The target is the F5/8 type C domain-containing protein of Diacronema lutheri.

Target sequence: MSDNLASAENGGQALIATSWDQAHPPEHAIDGDDATFWVTTGMFPQELVVTLPASSAVARVMLRSVGIRRISIHACPTEQPGAYDTVLPETEIADGAGSRQSEVFTVKMEAVRHVKLVIHAGWDHFVAVNDIRLDGRKLD

Starting nanobody, numbered sequentially rather than by an antibody scheme: QVQLQESGGGLVQAGGSLRLSCAASGSKISKLIAGWYRQAPGKQREFVAISLEGSTDYAGSVKGRFTISRDNAKNTVYLQMNSLEPEDTAVYYCNVLKEMRIYWGQGTQVTVSA

In silico complex, binder last:
């Protein structure tokens, strides 16, 4: 079992989200609770930025969601958010007929402080993000 | 596991009103995200209205004319449709999100005549 660098328990924070409703805030994507989720409430694209407590190397992004159609993933190495580099280009995720999506993306983030998910499109009006895990290690 | 049944559709003249009902069984839907969608012949299904806990949102074409609401005692979601136009003609479907899965009803036909 690798540690989830993004989890709120390990010091991760949902720094920025472009929309949510009161009952489904972005922190639900990183709280480790299988019953909670972040939901989008506006037009696409929608973004979520997860901030790590320390510079880290990340090799995998694991995502559980409903309704994501196209997503890209970006990394920022600096303590203050600035320029992001694309680490996963726009990628389509199958609809699953409204069923839960479970994706594992292999990425190369050699030193990262902020990870941005950009949801470019959904299969419907909204997406729900249940869990984001960042698998890797903290740097010295 | 959730069964949804829409009702209240029919034929109405332009400018008229209808109220659609989406009755749920097999699970309580009071805290679930619920929505209304519609599909005209030959077109893709399109969003109409959504009810989240604490907020609602509408498609631009129906905003101000349609209202989504709930009756939790009856385990039912409603769509009040006022000032109907011929362009509102479609089969209307409700859905809910439960346990990270979307469940759909069978639909009810709404026809708006000029």
């Amino acid at each position: 079992m690798s540690d989830n660098l993004a989890s709120a328990e390990n010091g991760g924070q949902a720094l920025i989200a472009t929309s949510w409703d009161q009952a489904h805030p972005p922190e639900h994507a990183i709280d480790g609770d299988d019953a909670t989720f972040w939901v989008t409430t506006g037009m696409f694209p929608q973004e979520l930025v997860v901030t790590l407590p320390a510079s880290s190397a990340v090799a995998r992004v694991m995502l559980r969601s409903v309704g994501i159609r196209r997503i890209s993933i970006h990394a920022c190495p600096t303590e203050q958010p600035g320029a992001y580099d694309t680490v996963l280009p726009e990628t389509e995720i199958a609809d699953g007929a409204g069923s839960r999506q479970s994706e594992v993306f292999t990425v190369k983030m050699e030193a990262v402080r902020h990870v941005k998910l950009v949801i470019h499109a959904g299969w419907d009006h909204f997406v729900a993000v249940n869990d984001i895990r960042l698998d890797g290690r903290k740097l010295d | 596991q959730v069964q949804l049944q829409e009702s209240g559709g029919g034929l109405v003249q332009a400018g008229g009103s209808l109220r659609l009902s989406c009755a749920a069984s097999g699970s309580k839907i009071s805290k679930l995200i619920a929505g209304w969608y519609r599909q005209a012949p030959g077109k893709q299904r399109e969003f109409v209205a959504i009810s989240l806990e604490g907020s609602t949102d509408y498609a631009g074409s129906v905003k101000g004319r349609f209202t989504i609401s709930r009756d939790n005692a009856k385990n039912t979601v409603y769509l009040q449709m006022n000032s109907l136009e011929p362009e509102d003609t479609a089969v209307y479907y409700c859905n809910v999100l439960k346990e990270m899965r979307i469940y759909w009803g069978q639909g009810t036909q709404v026809t708006v005549s000029a």

All structures and binding effects described here are computer predictions, and none is a laboratory measurement.

## Candidate 1: I102V

The starting nanobody is the first reference, the design against which a candidate is judged. Its Ile102, in the CDR3 loop, rests against the target's Val66 and Gly98 and shares a backbone-to-backbone hydrogen bond with Gly98. The swap I102V shortens this side chain by one carbon.

The candidate ranks worse and is set aside. The model cannot place it on the target with confidence, so its contacts are unknown. Valine may be too short to cover the nonpolar surface that isoleucine reaches.

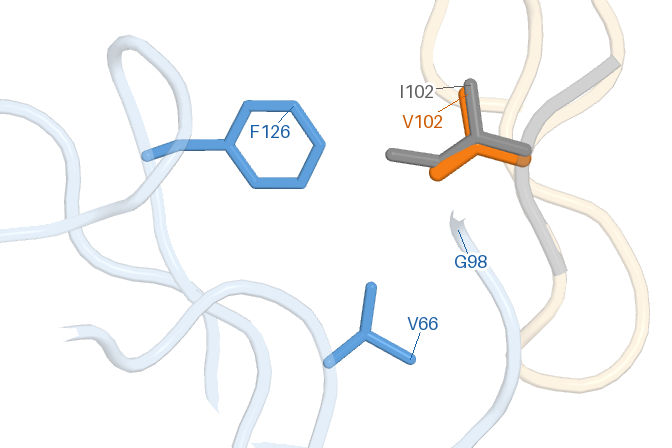
The I102V swap near target residues Val66, Gly98 and Phe126, with the old side chain in gray, the new one in orange and the target's residues in blue. Only one of the repeated predictions is pictured each time, with dashes for its possible hydrogen bonds; the description keeps to bonds found in a majority of the models.

## Candidate 2: L97I

Leu97, also in the binder's CDR3, lies against three hydrophobic target residues: Phe37, Val66 and Phe126. L97I keeps the size and nonpolar character of the side chain but moves its branch next to the backbone.

By the model, this candidate is less likely to bind, and Leu97 stays. No dependable binding arrangement emerges. Since the two residues are isomers, the patch probably selects for shape as well as hydrophobicity.

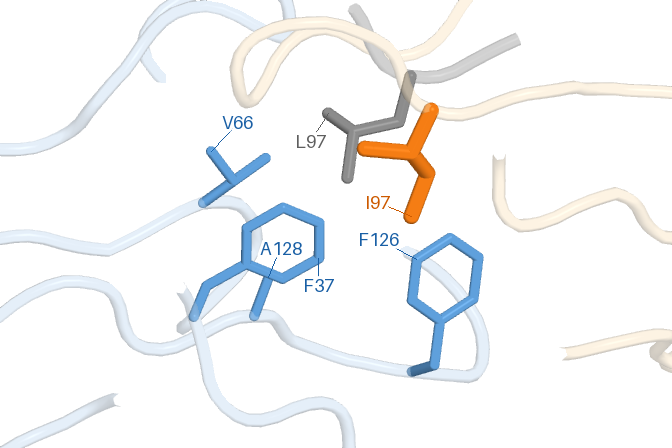
The L97I swap with the target's Phe37, Val66, Phe126 and Ala128.

## Candidate 3: R101P

The binder's Arg101 only grazes Gly98 and Ser99 of the target. R101P replaces its long, positively charged side chain with a ring that closes onto the backbone.

The calculation disfavors the swap, which is dropped. The position of the nanobody on the target becomes uncertain, something the arginine's slight contacts do not explain. Its side chain may matter indirectly, and proline could also strain the loop between two interface residues, the binder's Met100 and Ile102.

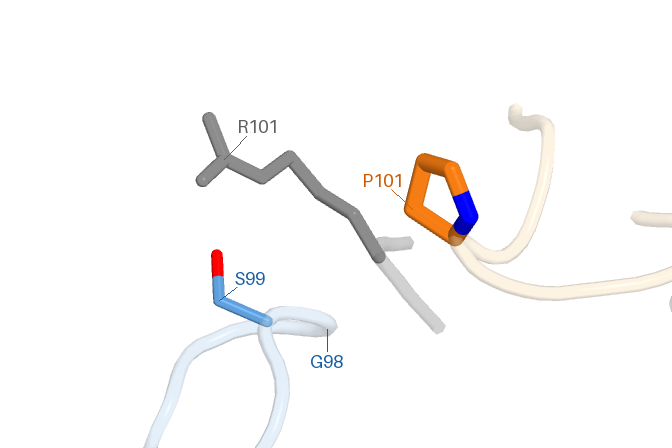
The R101P swap beside the target's Gly98 and Ser99.

## Candidate 4: S55T

In the binder's CDR2 loop, Ser55 makes a glancing contact with the target's Asp21. S55T retains the hydroxyl and adds a methyl group.

The swap is predicted to be harmless but brings no clear gain, so the reference is unchanged. Thr55 brushes Asp21 just as serine does. The extra methyl seems to find neither an obstacle nor a useful partner.

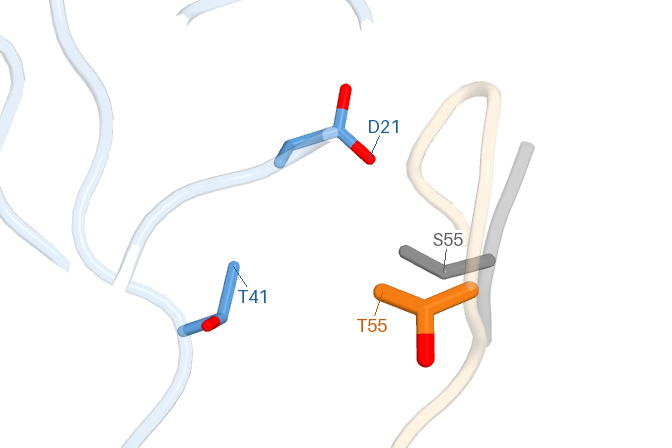
The S55T swap with the target's Asp21 and Thr41.

## Candidate 5: I102H

I102H puts a polar aromatic ring in place of the binder's isoleucine, which contacts the target's Val66 and Gly98.

This candidate ranks worse and is not kept. Its modelled placement is too uncertain for contacts to be read. A flat, polar ring is probably a poor partner for the methyl groups of Val66. Together with the valine result, this suggests a need for an aliphatic side chain of sufficient length.

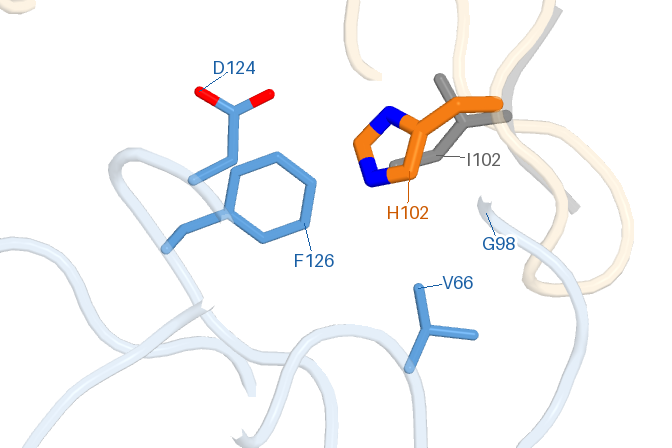
The I102H variant laid onto the earlier design's pose, with the target's Val66, Gly98, Asp124 and Phe126.

## Candidate 6: L97G

L97G removes the binder side chain that nestles among the target's Phe37, Val66 and Phe126.

The swap is predicted to be harmful, and the starting design remains the reference. Again the model settles on no reliable complex. Glycine would leave the hydrophobic patch uncovered and make the backbone more flexible, and either effect could account for the result.

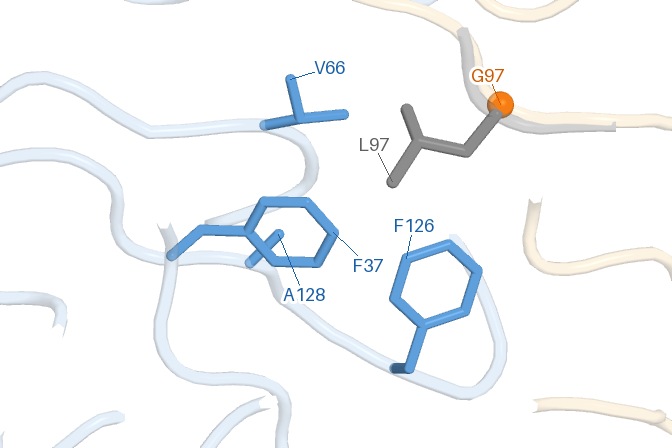
The L97G variant laid onto the earlier design's pose, with the target's Phe37, Val66, Phe126 and Ala128.

## Candidate 7: G54T

Gly54, in the binder's CDR2, has no consistent contact with the target. G54T gives it a small, branched side chain bearing a hydroxyl.

The candidate is far more likely to bind, by the model, and becomes the reference. Thr54 hydrogen-bonds to the target's Asp21 through both backbone and side chain, bonds to the backbone of Gln22, and fits against both residues. The binder's neighboring Ser55 now hydrogen-bonds to Asp21 too.

An aspartate carboxylate can accept several hydrogen bonds at once, and backbone NH groups and hydroxyls are good donors. The gain likely comes from gathering these donors around Asp21, which turns a loosely engaged stretch of CDR2 into an anchor.

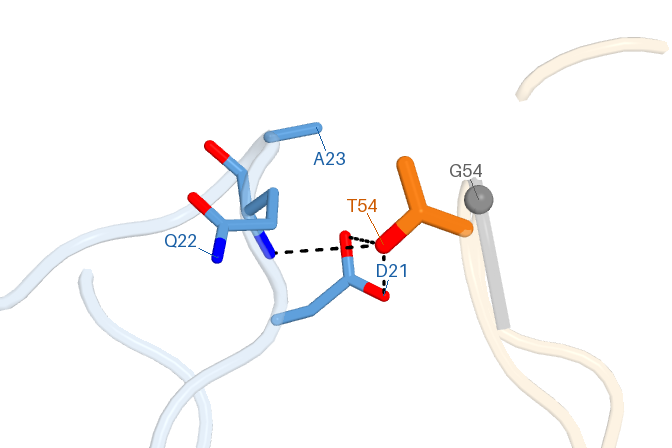
The G54T swap with the target's Asp21, Gln22 and Ala23.

## Candidate 8: S55Y

In the new reference, the binder's Ser55 bonds to the target's Asp21 through its backbone and its hydroxyl. S55Y moves that hydroxyl to the far end of a large aromatic ring.

The swap is disfavored by the calculation, so serine is retained. Tyr55 leans on the target's Thr41 and hydrogen-bonds to its backbone, but gives up the bonds to Asp21. Elsewhere, the binder's Leu52 loses contact with Thr41, its Thr54 no longer fits closely against Asp21, and its Met100 loses a backbone hydrogen bond with the target's Arg100. The new contact apparently does not repay these losses. Threonine was tolerated here in the starting design, so tyrosine's bulk is a plausible cause.

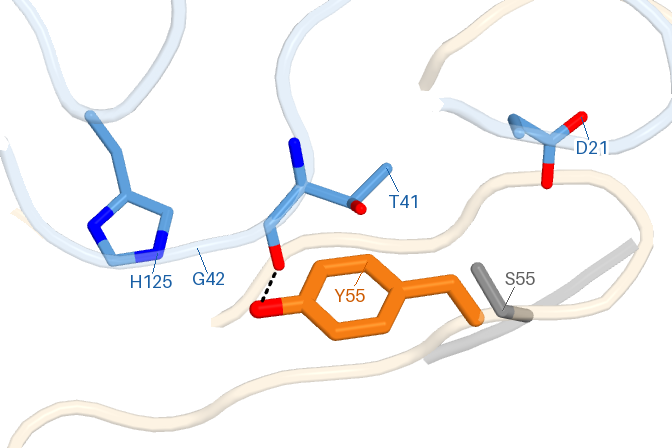
The S55Y swap with the target's Asp21, Thr41, Gly42 and His125.

## Candidate 9: T54V

The binder's Thr54 touches and hydrogen-bonds to both Asp21 and Gln22 of the target. T54V exchanges its hydroxyl for a methyl while keeping nearly the same shape.

The candidate ranks worse, and Thr54 stays. Val54 preserves the backbone bond to Asp21 and still touches Gln22, but the other hydrogen bonds and the close fit against Asp21 disappear. This comparison suggests that threonine's advantage depends on its hydroxyl, beyond simply filling space.

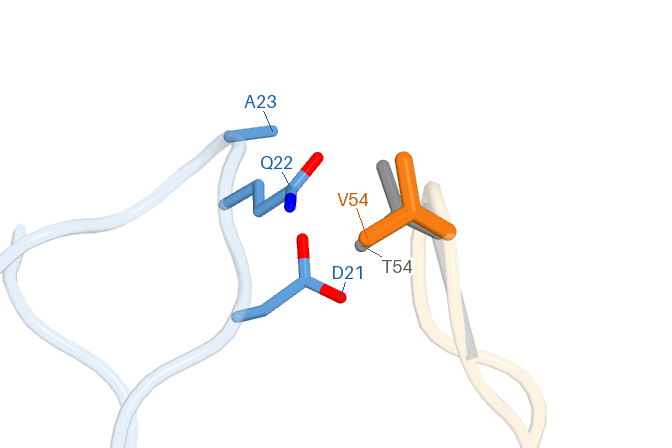
The T54V swap with the target's Asp21, Gln22 and Ala23.

## Candidate 10: L97I

L97I is now applied to the reference carrying Thr54. The binder's Leu97 still meets the target's Phe37, Val66 and Phe126.

The swap is predicted to be very harmful and is discarded. The model finds no trustworthy placement for the nanobody. The added hydrogen bonds in CDR2 seem unable to make up for a side chain of altered shape on the hydrophobic patch.

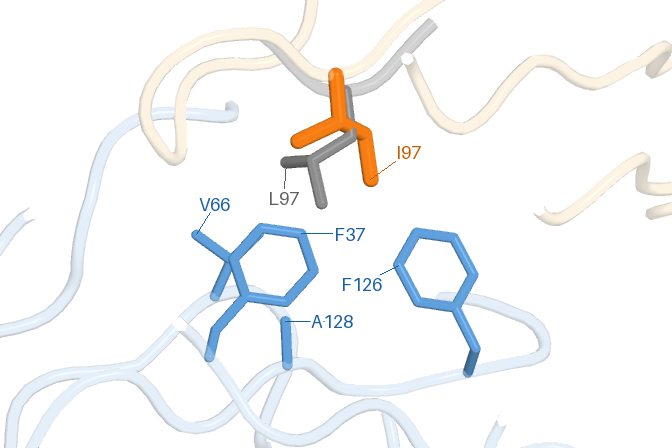
The L97I swap in the Thr54 design, with the target's Phe37, Val66, Phe126 and Ala128.

## Candidate 11: E53P and I102L

This candidate combines two swaps. E53P replaces the binder's Glu53, which sits against the target's Ala23. I102L replaces the binder's Ile102, which in this reference touches the target's Val66 and keeps its backbone bond with Gly98.

The pair is favored by the calculation, and both swaps pass into the new reference. Pro53 contacts the target's Asp21 and His24 as well as Ala23. Leu102 lies against both Val66 and Gly98 and preserves the backbone bond, although the bond between the binder's Met100 and the target's Arg100 is lost.

Proline may stiffen CDR2, and it removes a negative charge near Asp21. Leucine offers the same nonpolar bulk as isoleucine in a shape that may fit better. Neither swap is tested alone, so the gain cannot be assigned to either one.

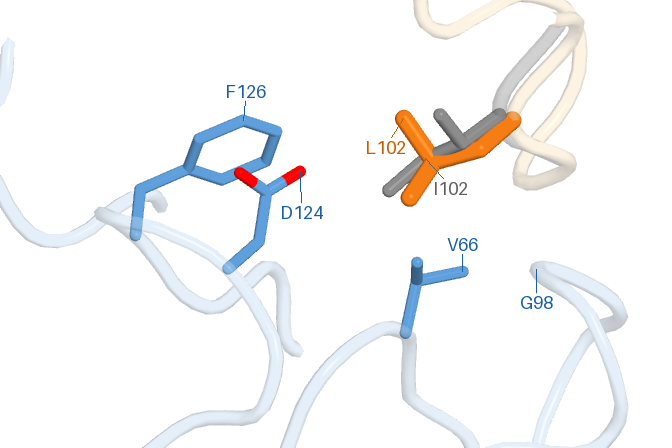
The I102L swap with the target's Val66, Gly98, Asp124 and Phe126.

## Candidate 12: D57N

The binder's Asp57, in CDR2, forms a hydrogen bond with the target's His125. D57N turns its carboxylate into a neutral amide of similar size.

By the model, the candidate is less likely to bind, and the reference stands. Asn57 only skims the target's Thr41 and His125, with no hydrogen bond, and the binder's Ile50 also loses its contact with His125. A carboxylate is a stronger acceptor than an amide and may be what holds the histidine against the nanobody.

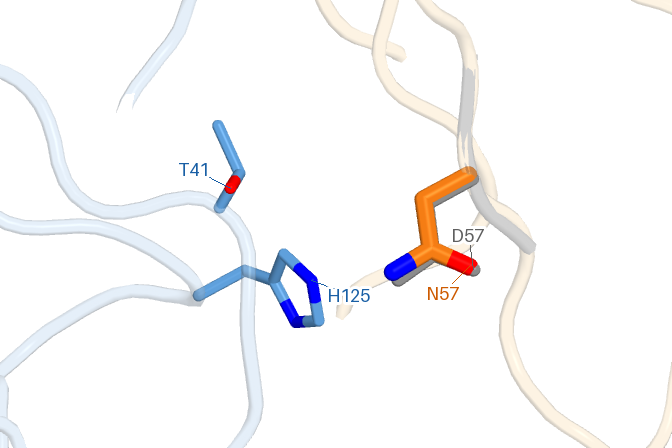
The D57N swap with the target's Thr41 and His125.

## Candidate 13: D57E

D57E keeps the carboxylate of the binder's Asp57, the partner of the target's His125, and extends the side chain by one carbon.

This candidate ranks better and takes over as the reference. Glu57 maintains the hydrogen bond to His125, adds one to the backbone of the target's Gly42, and rests against Thr41. The longer side chain appears to let one acidic group serve two target loops. Read alongside the asparagine result, this suggests that both charge and reach count here.

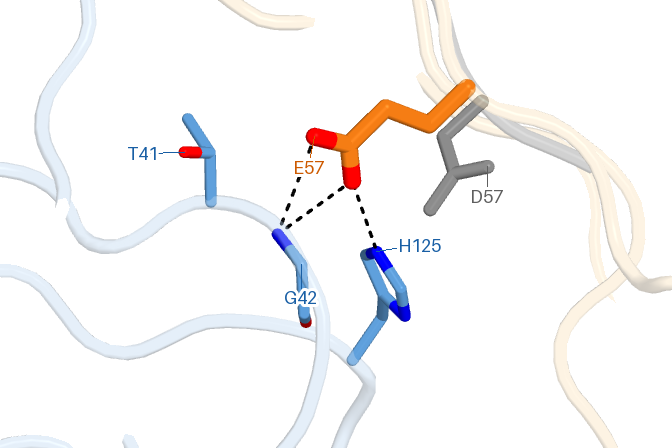
The D57E swap with the target's Thr41, Gly42 and His125.

## Candidate 14: L102Q

The binder's Leu102 covers the target's Val66 and Gly98 and bonds to Gly98 backbone to backbone. L102Q introduces a side chain of comparable size with a polar amide tip.

The calculation strongly disfavors the swap, and leucine stays. No confident model of the complex results. Glutamine could in principle make the same backbone bond, so the likelier problem is an amide pressed against a nonpolar surface, in line with the earlier histidine result.

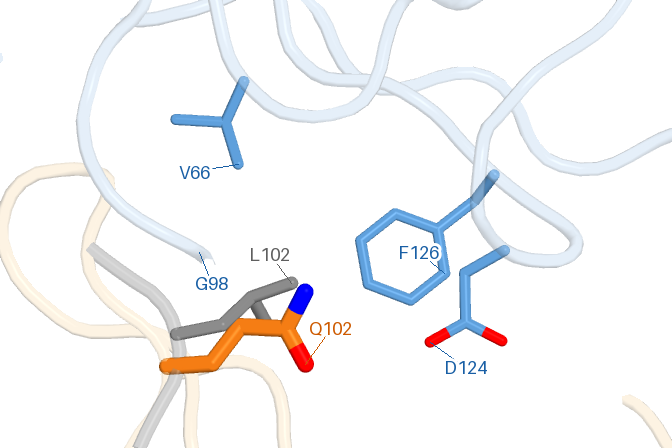
The L102Q swap with the target's Val66, Gly98, Asp124 and Phe126.

## Candidate 15: R101M

In this reference, the binder's Arg101 lightly brushes the target's Val66, Gly98 and Ser99. R101M keeps a long, flexible side chain but removes the charge.

The candidate ranks far worse and is set aside. Met101 makes the same faint contacts, so they do not explain the drop. Since proline is also disfavored here, arginine may contribute through its charge or by supporting the shape of CDR3, but neither role is established.

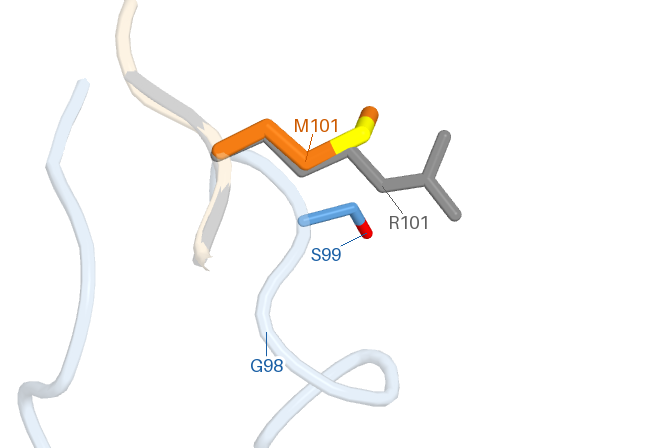
The R101M swap beside the target's Gly98 and Ser99.

## Candidate 16: L97I

L97I is tried on the reference that now includes Pro53, Thr54, Glu57 and Leu102. The binder's Leu97 remains in contact with the target's Phe37, Val66 and Phe126.

The model rates this candidate far less likely to bind, so the reference is kept. Once more the nanobody has no reliable placement. The same direction of effect in three backgrounds supports the inference that this patch prefers leucine's shape.

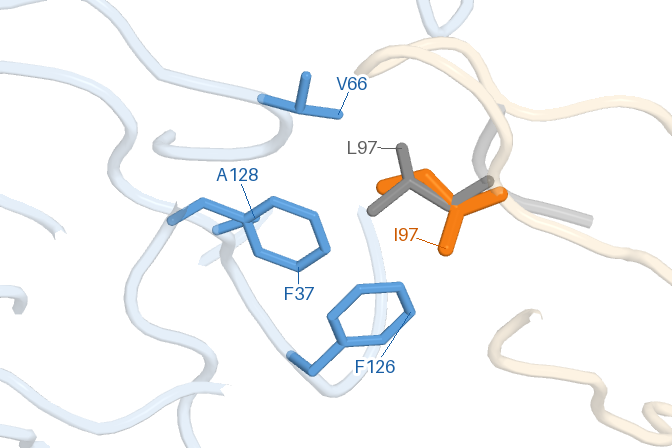
The L97I swap in the design carrying Glu57, with the target's Phe37, Val66, Phe126 and Ala128.

## What the target wants from a binder

The best design overall is candidate 13, which carries E53P, G54T, D57E and I102L. It ranks far better than the starting nanobody, and its interface is predicted with confidence.

Final sequence: QVQLQESGGGLVQAGGSLRLSCAASGSKISKLIAGWYRQAPGKQREFVAISLPTSTEYAGSVKGRFTISRDNAKNTVYLQMNSLEPEDTAVYYCNVLKEMRLYWGQGTQVTVSA

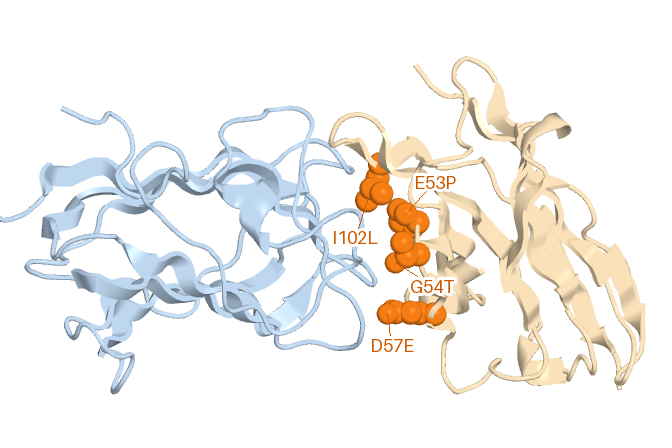
The whole final complex, with the target in pale blue, the binder in pale orange and the side chains that differ from the start as orange spheres.

The predictions favor closely fitted aliphatic side chains on the target's hydrophobic patch of Phe37, Val66 and Phe126. Binder position 97 prefers leucine to isoleucine or glycine. Position 102 accepts leucine or isoleucine, with its backbone bonded to the target's Gly98, while the shorter valine and the polar histidine and glutamine are disfavored.

The polar sites call for specific partners. At the target's Asp21, the calculation favors a small hydroxyl-bearing side chain, threonine, at binder position 54. Position 55 does better with serine than with bulky tyrosine, although Ser55 is not among the steady contacts of the final model. Proline at 53 fits against the target's Asp21, Ala23 and His24, but its benefit is seen only together with Leu102. At the target's His125 and Gly42, the favored partner is an acid at binder position 57, with glutamate ahead of aspartate and neutral asparagine behind both.

The rest of the modelled interface is untested by swaps. The binder's Ile33, Ile50 and Leu52 together cover the target's Phe37, Val39, Thr41, His125 and Phe126, and its Met100 reaches Phe37, Ser65, Val66, Arg100, Ala128 and Asn130. Framework residues Tyr37, Phe47 and Trp104 gather around the target's Asp124 and His125, and the binder's Arg45 forms a salt bridge with Asp124.

The predictions argue against shrinking or adding polarity to the side chains on the hydrophobic patch, and against removing the hydroxyl at binder position 54 or the charge at 57. They also favor keeping the binder's Arg101, however slight its contact with the target appears.